The surface covered by the nanobody lay on an HTH arsR-type domain-containing protein from Bacteria candidate phyla. It consisted of two helical stretches and the adjoining loops, with hydrophobic side chains set among charged ones. No binding was measured; every structure and effect described here came from computational prediction.

The target sequence was: MDIKNVKTLERVFKGVGNHNRIRILLLISEKPAITLDEIVKVMKANYYTIAEHVNRLKSAGLIIKKYQGRFVGHSLSPYGEKMVKILKGFIG

The starting nanobody was: QVQLVESGGGLVQAEGSLRLSCLVSGDISNTLGLGWYRQAPGKQREFVARIYSSGTIEYADSVRGRFTISKDNSKKTLYLQMGSLQPEDTAVYYCRLVSADFYWGQGTQVTVSS

Predicted structure:
């Protein structure tokens, strides 16, 4: 396996190395273009904590932002879709 | 805590109809919606239909035009009206909140005979 591909896998898997980021990724899979405020509402957690988790998922290449005027939605990237499939395989 | 109880499953002949119910109890103020999912033998659970808090409705392509999701807030009940049923619709059907949690109840069995 090319070392560049292994480093990409490391980044992707570290992105879900937190139970809240796993929950957020799965939530995004259930409502495409979900906003940060909606994620905060469901997670019942501090806004800045959720925002940091969302940023880490984006930096890992697992989600993408879509802009609709002043609103920012979040959707799965192709790697995010693959990761959700893997996670659901473990969870059921 | 929210509890969801599915009912209305059964045996029905192909091209028949069936209505599933999901009784909702507890506080749903932090949910973004409610949905129906199904799991056929040997397959992963799949999305069927969803109604968001906004009133927006989504259907899986395989059921669009045949199934109708609705809710009755006064009875705290989510419905799935299934028409033109085919053997491929045979599955255990589950209702669920749009949530970050992936707990599943017992569901209700729908069996469509040819």
């Amino acid at each position: 396996m090319d070392i560049k591909n292994v480093k990409t896998l490391e980044r992707v898997f570290k992105g879900v190395g937190n139970h809240n980021r796993i929950r957020i990724l799965l939530l995004i899979s259930e409502k495409p273009a979900i906003t940060l405020d909606e994620i905060v509402k469901v997670m019942k957690a501090n806004y800045y904590t959720i925002a940091e988790h969302v940023n880490r998922l984006k930096s890992a290449g697992l989600i993408i932002k879509k802009y609709q005027g002043r609103f920012v939605g979040h959707s799965l990237s192709p790697y995010g879709e693959k990761m959700v499939k893997i996670l659901k395989g473990f969870i059921g | 805590q929210v509890q969801l109880v599915e009912s209305g499953g059964g045996l029905v002949q192909a091209e028949g109809s069936l209505r599933l119910s999901c009784l909702v109890s507890g506080d749903i103020s932090n949910t973004l919606g409610l949905g129906w999912y199904r799991q056929a033998p040997g397959k992963q659970r799949e999305f069927v239909a969803r109604i968001y808090s906004s009133g927006t409705i989504e259907y899986a392509d395989s059921v669009r035009g045949r199934f109708t999701i609705s809710k009755d807030n006064s009875k705290k009940t989510l419905y799935l009206q299934m028409g033109s049923l085919q053997p491929e619709d045979t599955a255990v059907y589950y209702c669920r909140l749009v949530s970050a949690d992936f707990y599943w109840g017992q569901g209700t069995q729908v069996t469509v005979s040819s």

Numbering ran sequentially along each chain, without an antibody scheme. At the outset, the binder's Y37, R50, Y52 and R96 converged on target E30, its CDR1 lay against the patch around target I34 and V42, and its CDR3 reached target R23 and L26. A script chose the swaps, and each mutant was compared with the parent sequence, the best design up to that point.

The first mutant combined L32Q, Y52N and D101E. Binder L32 had nestled against target K31, I34, E38 and V42, Y52 had touched K31 and hydrogen-bonded to the E30 backbone, and D101 had formed a salt bridge with R23. Under these swaps, the interface was predicted to become much weaker. No reliable pose emerged, perhaps because small amides replaced so much nonpolar surface.

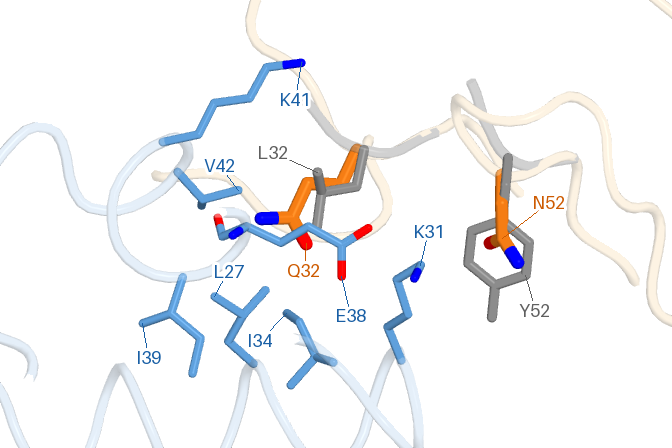
L32Q and Y52N, overlaid on the parent pose near target K31, I34 and V42, with old side chains gray, new ones orange and target residues blue. Throughout, dashed lines are the polar contacts of just the one model drawn; the discussion ignores those that don't recur across predictions.

Next came T31I, R96G and A100G. Binder T31 had grazed target K41, R96 had paired with E30, and A100 had rested against R23. These swaps in the binder greatly weakened predicted binding, and left its placement uncertain. The glycines removed a charge partner and may have loosened CDR3.

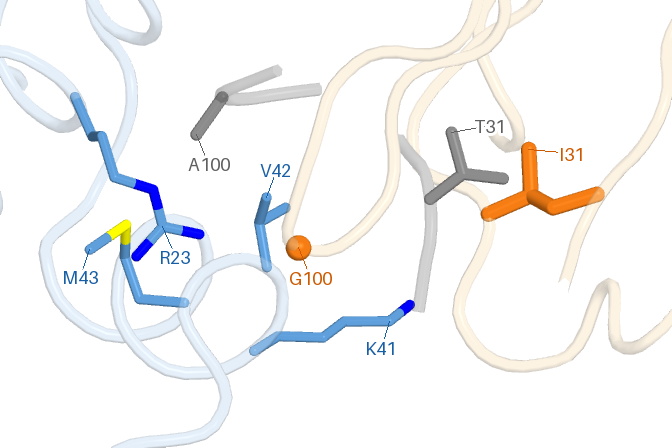
A100G and T31I, overlaid on the parent pose beside target R23, K41, V42 and M43.

L32R and L97R replaced the leucine on the target's I34–V42 patch and another that only skimmed E30. Carrying both, the nanobody was expected to be a far weaker binder than the parent sequence. It found no settled position. Arginine at 32 would have brought positive charge onto a hydrophobic patch beside target K31, although either swap could have been responsible.

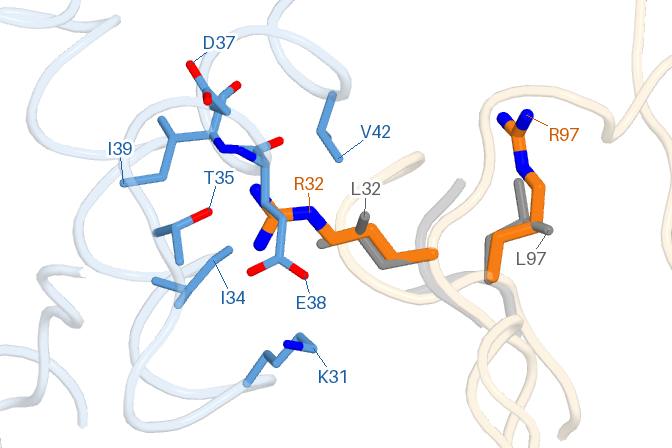
L32R and L97R, overlaid on the parent pose near target K31, I34, E38 and V42.

L32E, R96H and D101W altered the same leucine and the binder's salt-bridge partners for target E30 and R23. Due to these swaps, the modelled interaction was severely undermined. The complex could not be placed reliably, plausibly because histidine, shorter and mostly neutral, and uncharged tryptophan could not sustain the ion pairs.

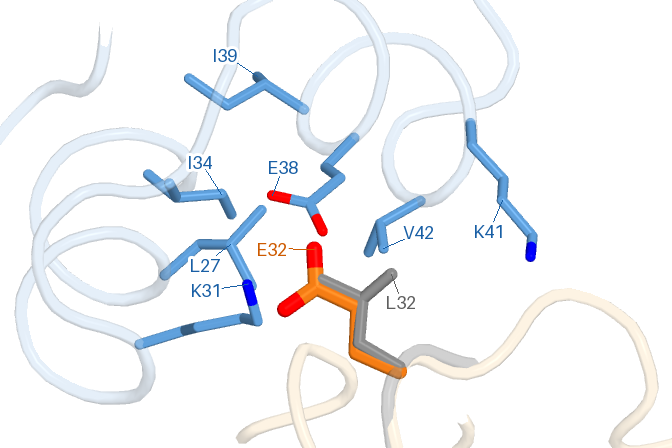
L32E, overlaid on the parent pose among target K31, I34, E38 and V42.

L32E recurred with N30Q and R50H. Binder N30 had brushed target K41, V42 and K44, while R50 had hydrogen-bonded to the E30 backbone. Under this combination, the computed interface became much weaker, again without a dependable pose. A carboxylate against target I34 and V42, near acidic E38, was one likely burden.

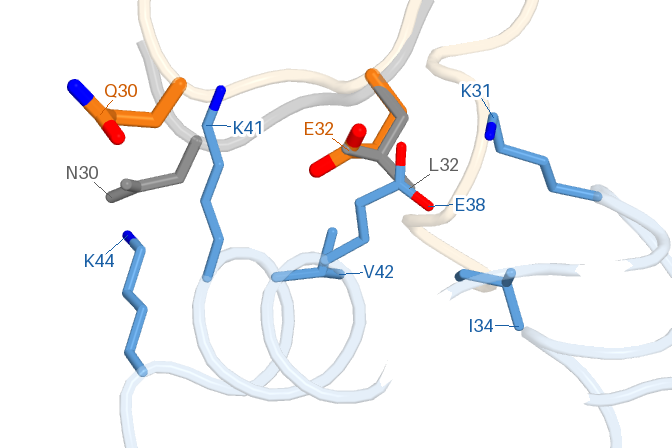
L32E and N30Q, overlaid on the parent pose near target I34, E38, V42 and K44.

Y52H alone changed the CDR2 tyrosine that met target K31 and the E30 backbone. This swap weakened predicted binding and left the pose in doubt. The smaller, more polar ring may have been a poor substitute along the lysine's hydrocarbon stem.

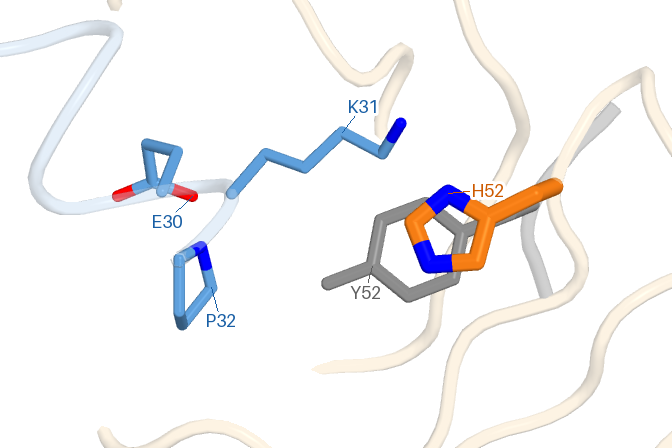
Y52H beside target E30, K31 and P32.

F102E replaced a CDR3 ring that had lain against target L26, E30 and K88. Carrying it, the nanobody was predicted to be a weaker binder than the parent sequence. No convincing arrangement was found. Glutamate presumably offered little to L26 and repelled E30.

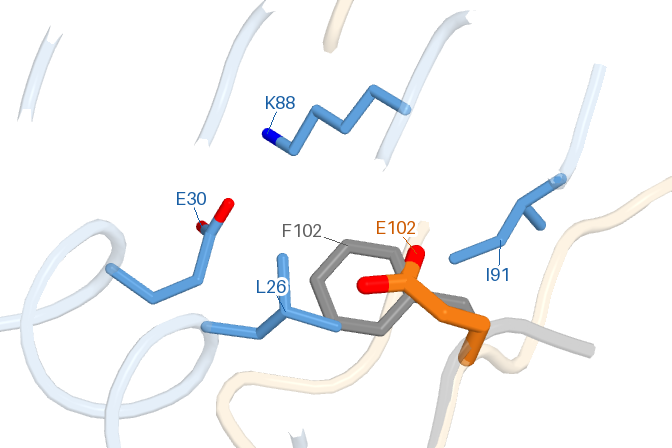
F102E near target L26, E30, K88 and I91.

N30L and A100T changed the asparagine at the edge of target K41, V42 and K44 and the alanine against R23. Due to the pair, the computed interaction was undermined. Binder L30 now leaned on K41, but T100 made no lasting contact and F102 lost K88. The branched threonine may have fitted less well than alanine.

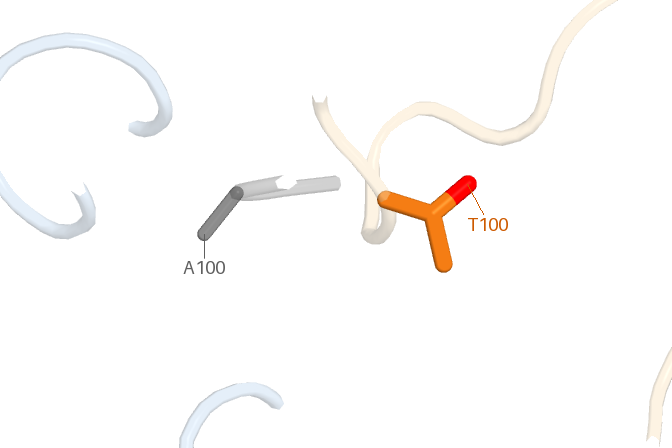
A100T, with the old binder overlaid on the new pose and no target residue close enough to draw.

G33F in CDR1 and I57T in CDR2 affected positions with no persistent target contact. Under these swaps, the interface was predicted to become stronger, and the mutant became the parent sequence. Binder F33 and V98 now lay against target E30, N30 met V42, and A100 gained a backbone hydrogen bond to R23. Meanwhile, L32 lost E38, and Y37 and R50 lost their hydrogen bonds to E30. The new ring probably filled empty space, though its effect was not separated from that of T57, which stayed clear of the target.

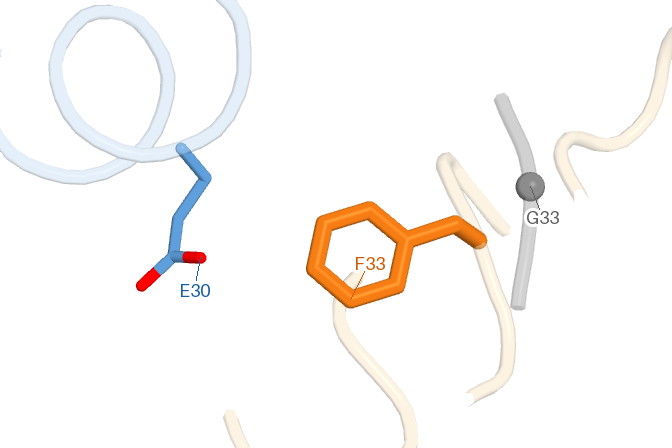
G33F beside target E30.

Y52W enlarged the ring that rested on target K31. This swap in the binder weakened predicted binding. The nanobody adopted a different pose, with W52 against target L26, E30 and K88, suggesting that the indole did not readily fit the old site in these surroundings.

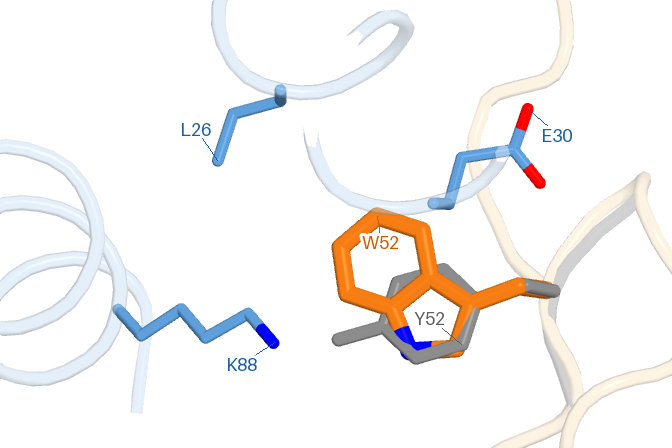
Y52W near target L26, E30 and K88, with the old binder overlaid on the new pose.

F33V, A100P and D101G changed the ring against target E30, the alanine that touched M43 and bonded to R23, and the aspartate paired with R23. Carrying them, the nanobody was expected to bind far more weakly than the parent sequence. Its position was unresolved. Proline constrains the backbone and glycine has no charge, so the hold on R23 probably suffered, while valine offered E30 less surface.

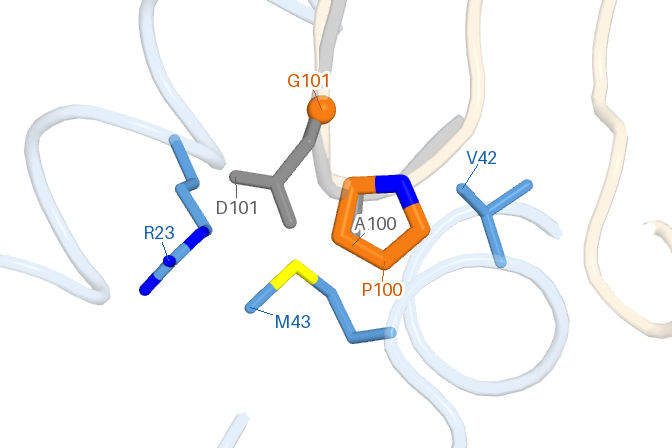
A100P and D101G, overlaid on the parent pose near target R23, V42 and M43.

L32F exchanged only the leucine against target K31, I34 and V42. Due to this swap, the modelled interaction was severely undermined, and no trustworthy pose remained. Since phenylalanine is also hydrophobic, the patch appeared to select for size and shape as well.

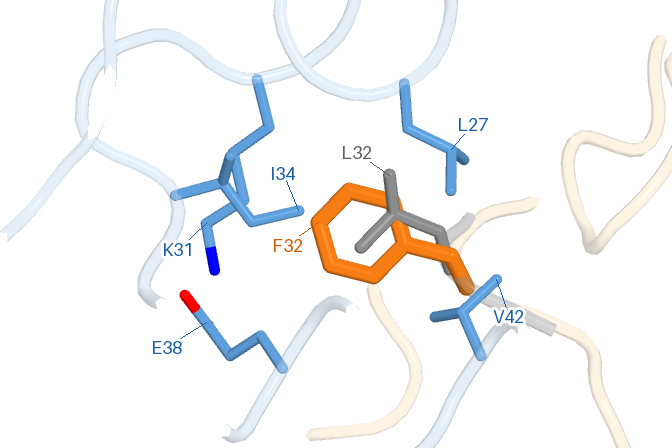
L32F, overlaid on the parent pose among target L27, K31, I34 and V42.

D27S removed a CDR1 carboxylate that had only just reached target K44. Under this swap, the predicted interface became neither appreciably stronger nor weaker, and the parent sequence kept D27. Serine made no sustained contact; the fleeting charge interaction had apparently contributed little.

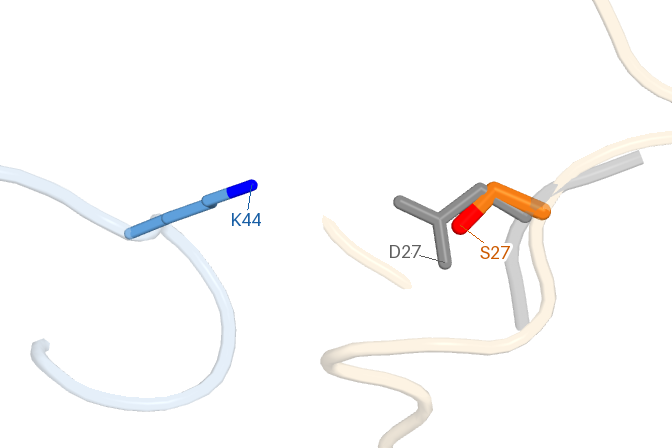
D27S near target K44.

S54D added a charge at a CDR2 position that had stood clear of the target. This swap strengthened predicted binding and was carried forward. Binder D54 also stood clear, while F102, elsewhere, gained contact with target E30. The contacts did not explain how the swap helped.

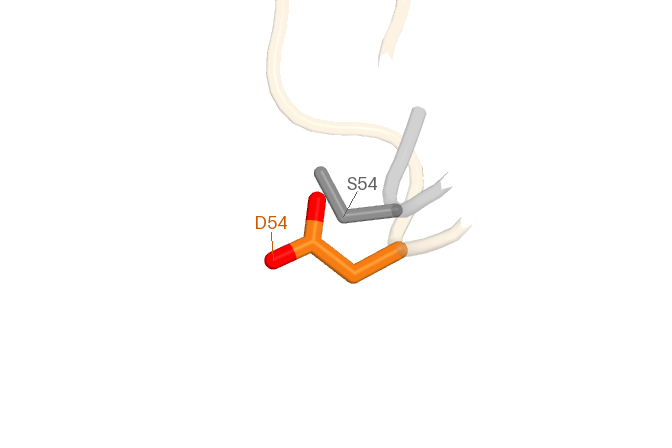
S54D, with no target residue close enough to draw.

Y52W returned, now with S53Y and T56G. Of the old binder residues, only Y52 had a steady contact, with target K31. Carrying all three, the nanobody was predicted to be a stronger binder, and it became the parent sequence. W52 stayed on K31, Y53 lay against E38 and hydrogen-bonded to it, and binder S29 gained a hydrogen bond to K44. G56 remained apart from the target. Tyrosine's longer reach may have secured the pose, but G56 or the inherited D54 could also have helped accommodate the tryptophan.

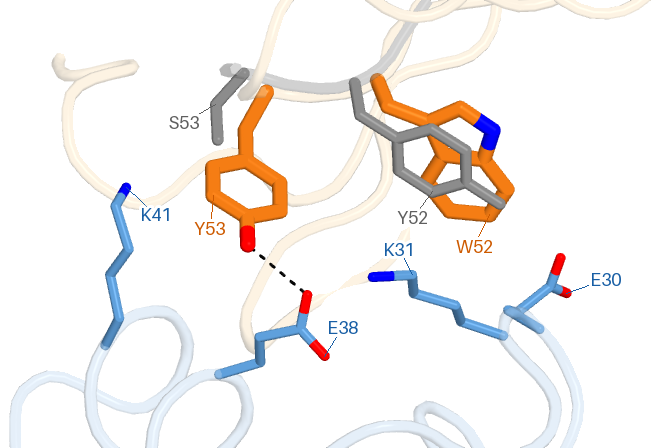
Y52W and S53Y beside target E30, K31, E38 and K41.

A100Q, D101W and F102L rewrote the CDR3 stretch in which A100 met target R23 and M43, D101 paired with R23, and F102 covered L26 and E30. Due to these swaps, the computed interaction was greatly undermined. Q100 kept the alanine's contacts and added a hydrogen bond to R23, but W101 merely lay against that arginine and L102 retained only L26. Elsewhere, binder L32 gained target L27 and V98 met E30, while S29 lost K44. The added contacts apparently could not repay losses that included the salt bridge.

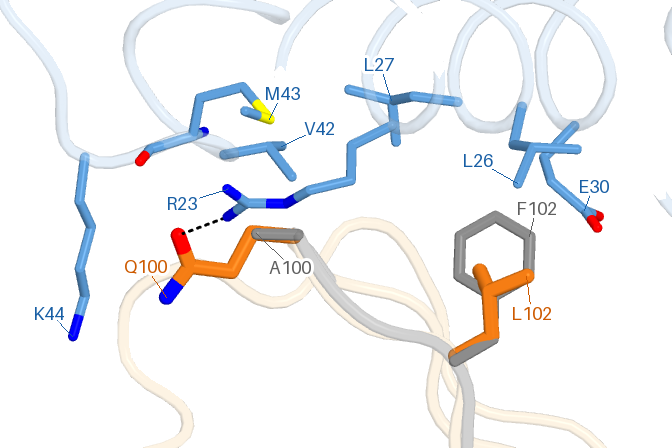
A100Q and F102L near target R23, L26, E30 and M43.

L32S and F102W changed the leucine on target K31, I34 and V42 and the ring on L26 and E30. Under this pair, the interface was predicted to become much weaker, with no well-defined pose. Serine probably left the hydrophobic patch uncovered, and tryptophan may have crowded its site.

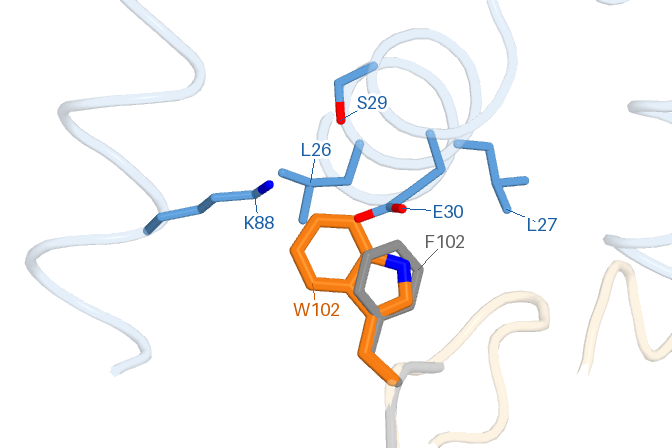
F102W, overlaid on the parent pose near target L26, L27, E30 and K88.

R96M and S99R replaced the arginine paired with target E30 and a serine that glanced off L27 and V42. These swaps greatly weakened predicted binding, and the nanobody could not be positioned with confidence. Moving the positive charge along CDR3 seemingly did not replace the salt bridge, and may have brought it too near target K44.

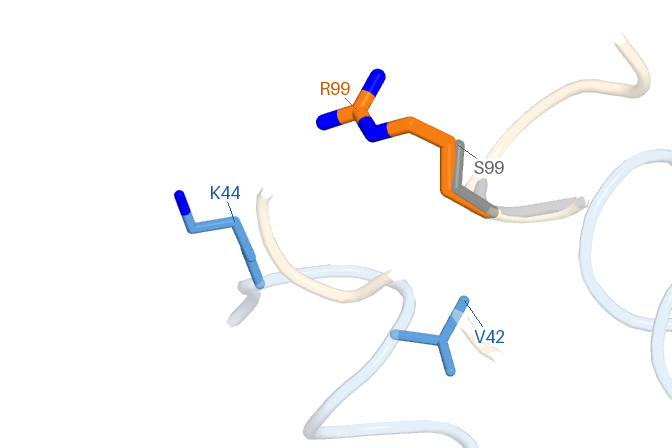
S99R, overlaid on the parent pose near target V42 and K44.

The best design therefore carried G33F, Y52W, S53Y, S54D, T56G and I57T. It had a confidently modelled interface and was predicted to bind far better than the starting nanobody.

Its sequence was: QVQLVESGGGLVQAEGSLRLSCLVSGDISNTLFLGWYRQAPGKQREFVARIWYDGGTEYADSVRGRFTISKDNSKKTLYLQMGSLQPEDTAVYYCRLVSADFYWGQGTQVTVSS

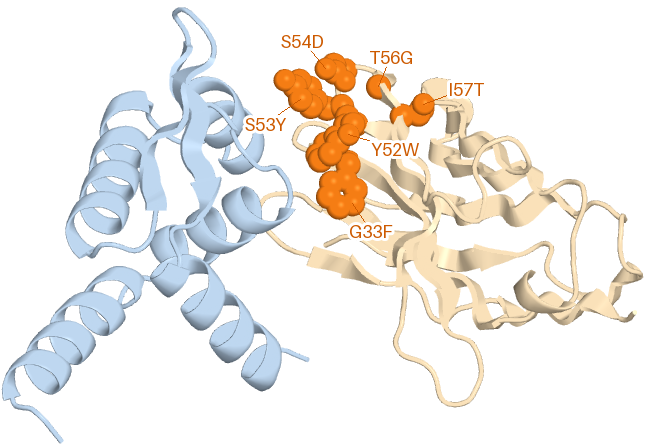
The final complex, with the target pale blue, the binder pale orange and the changed side chains as orange spheres.

The predictions favored a binder with arginine at 96 to pair with target E30, aspartate at 101 to pair with R23, and a small alanine at 100 beside R23 and M43, although these positions were only changed in combination. Leucine at 32 suited the K31–I34–V42 patch, and phenylalanine at 102 suited L26 and E30. Aromatic side chains at 33, 52 and 53 covered target E30, K31 and E38, with tryptophan at 52 favored only alongside other CDR2 changes. In the final model, polar D27, S29 and N30 lined the rim at target K44 and V42, and D54 was favored for no evident structural reason. The predictions disfavored mutants that gave up either CDR3 salt bridge, put a polar, charged or bulkier residue at 32, placed histidine at 52, or set an acid at 102 beside target E30.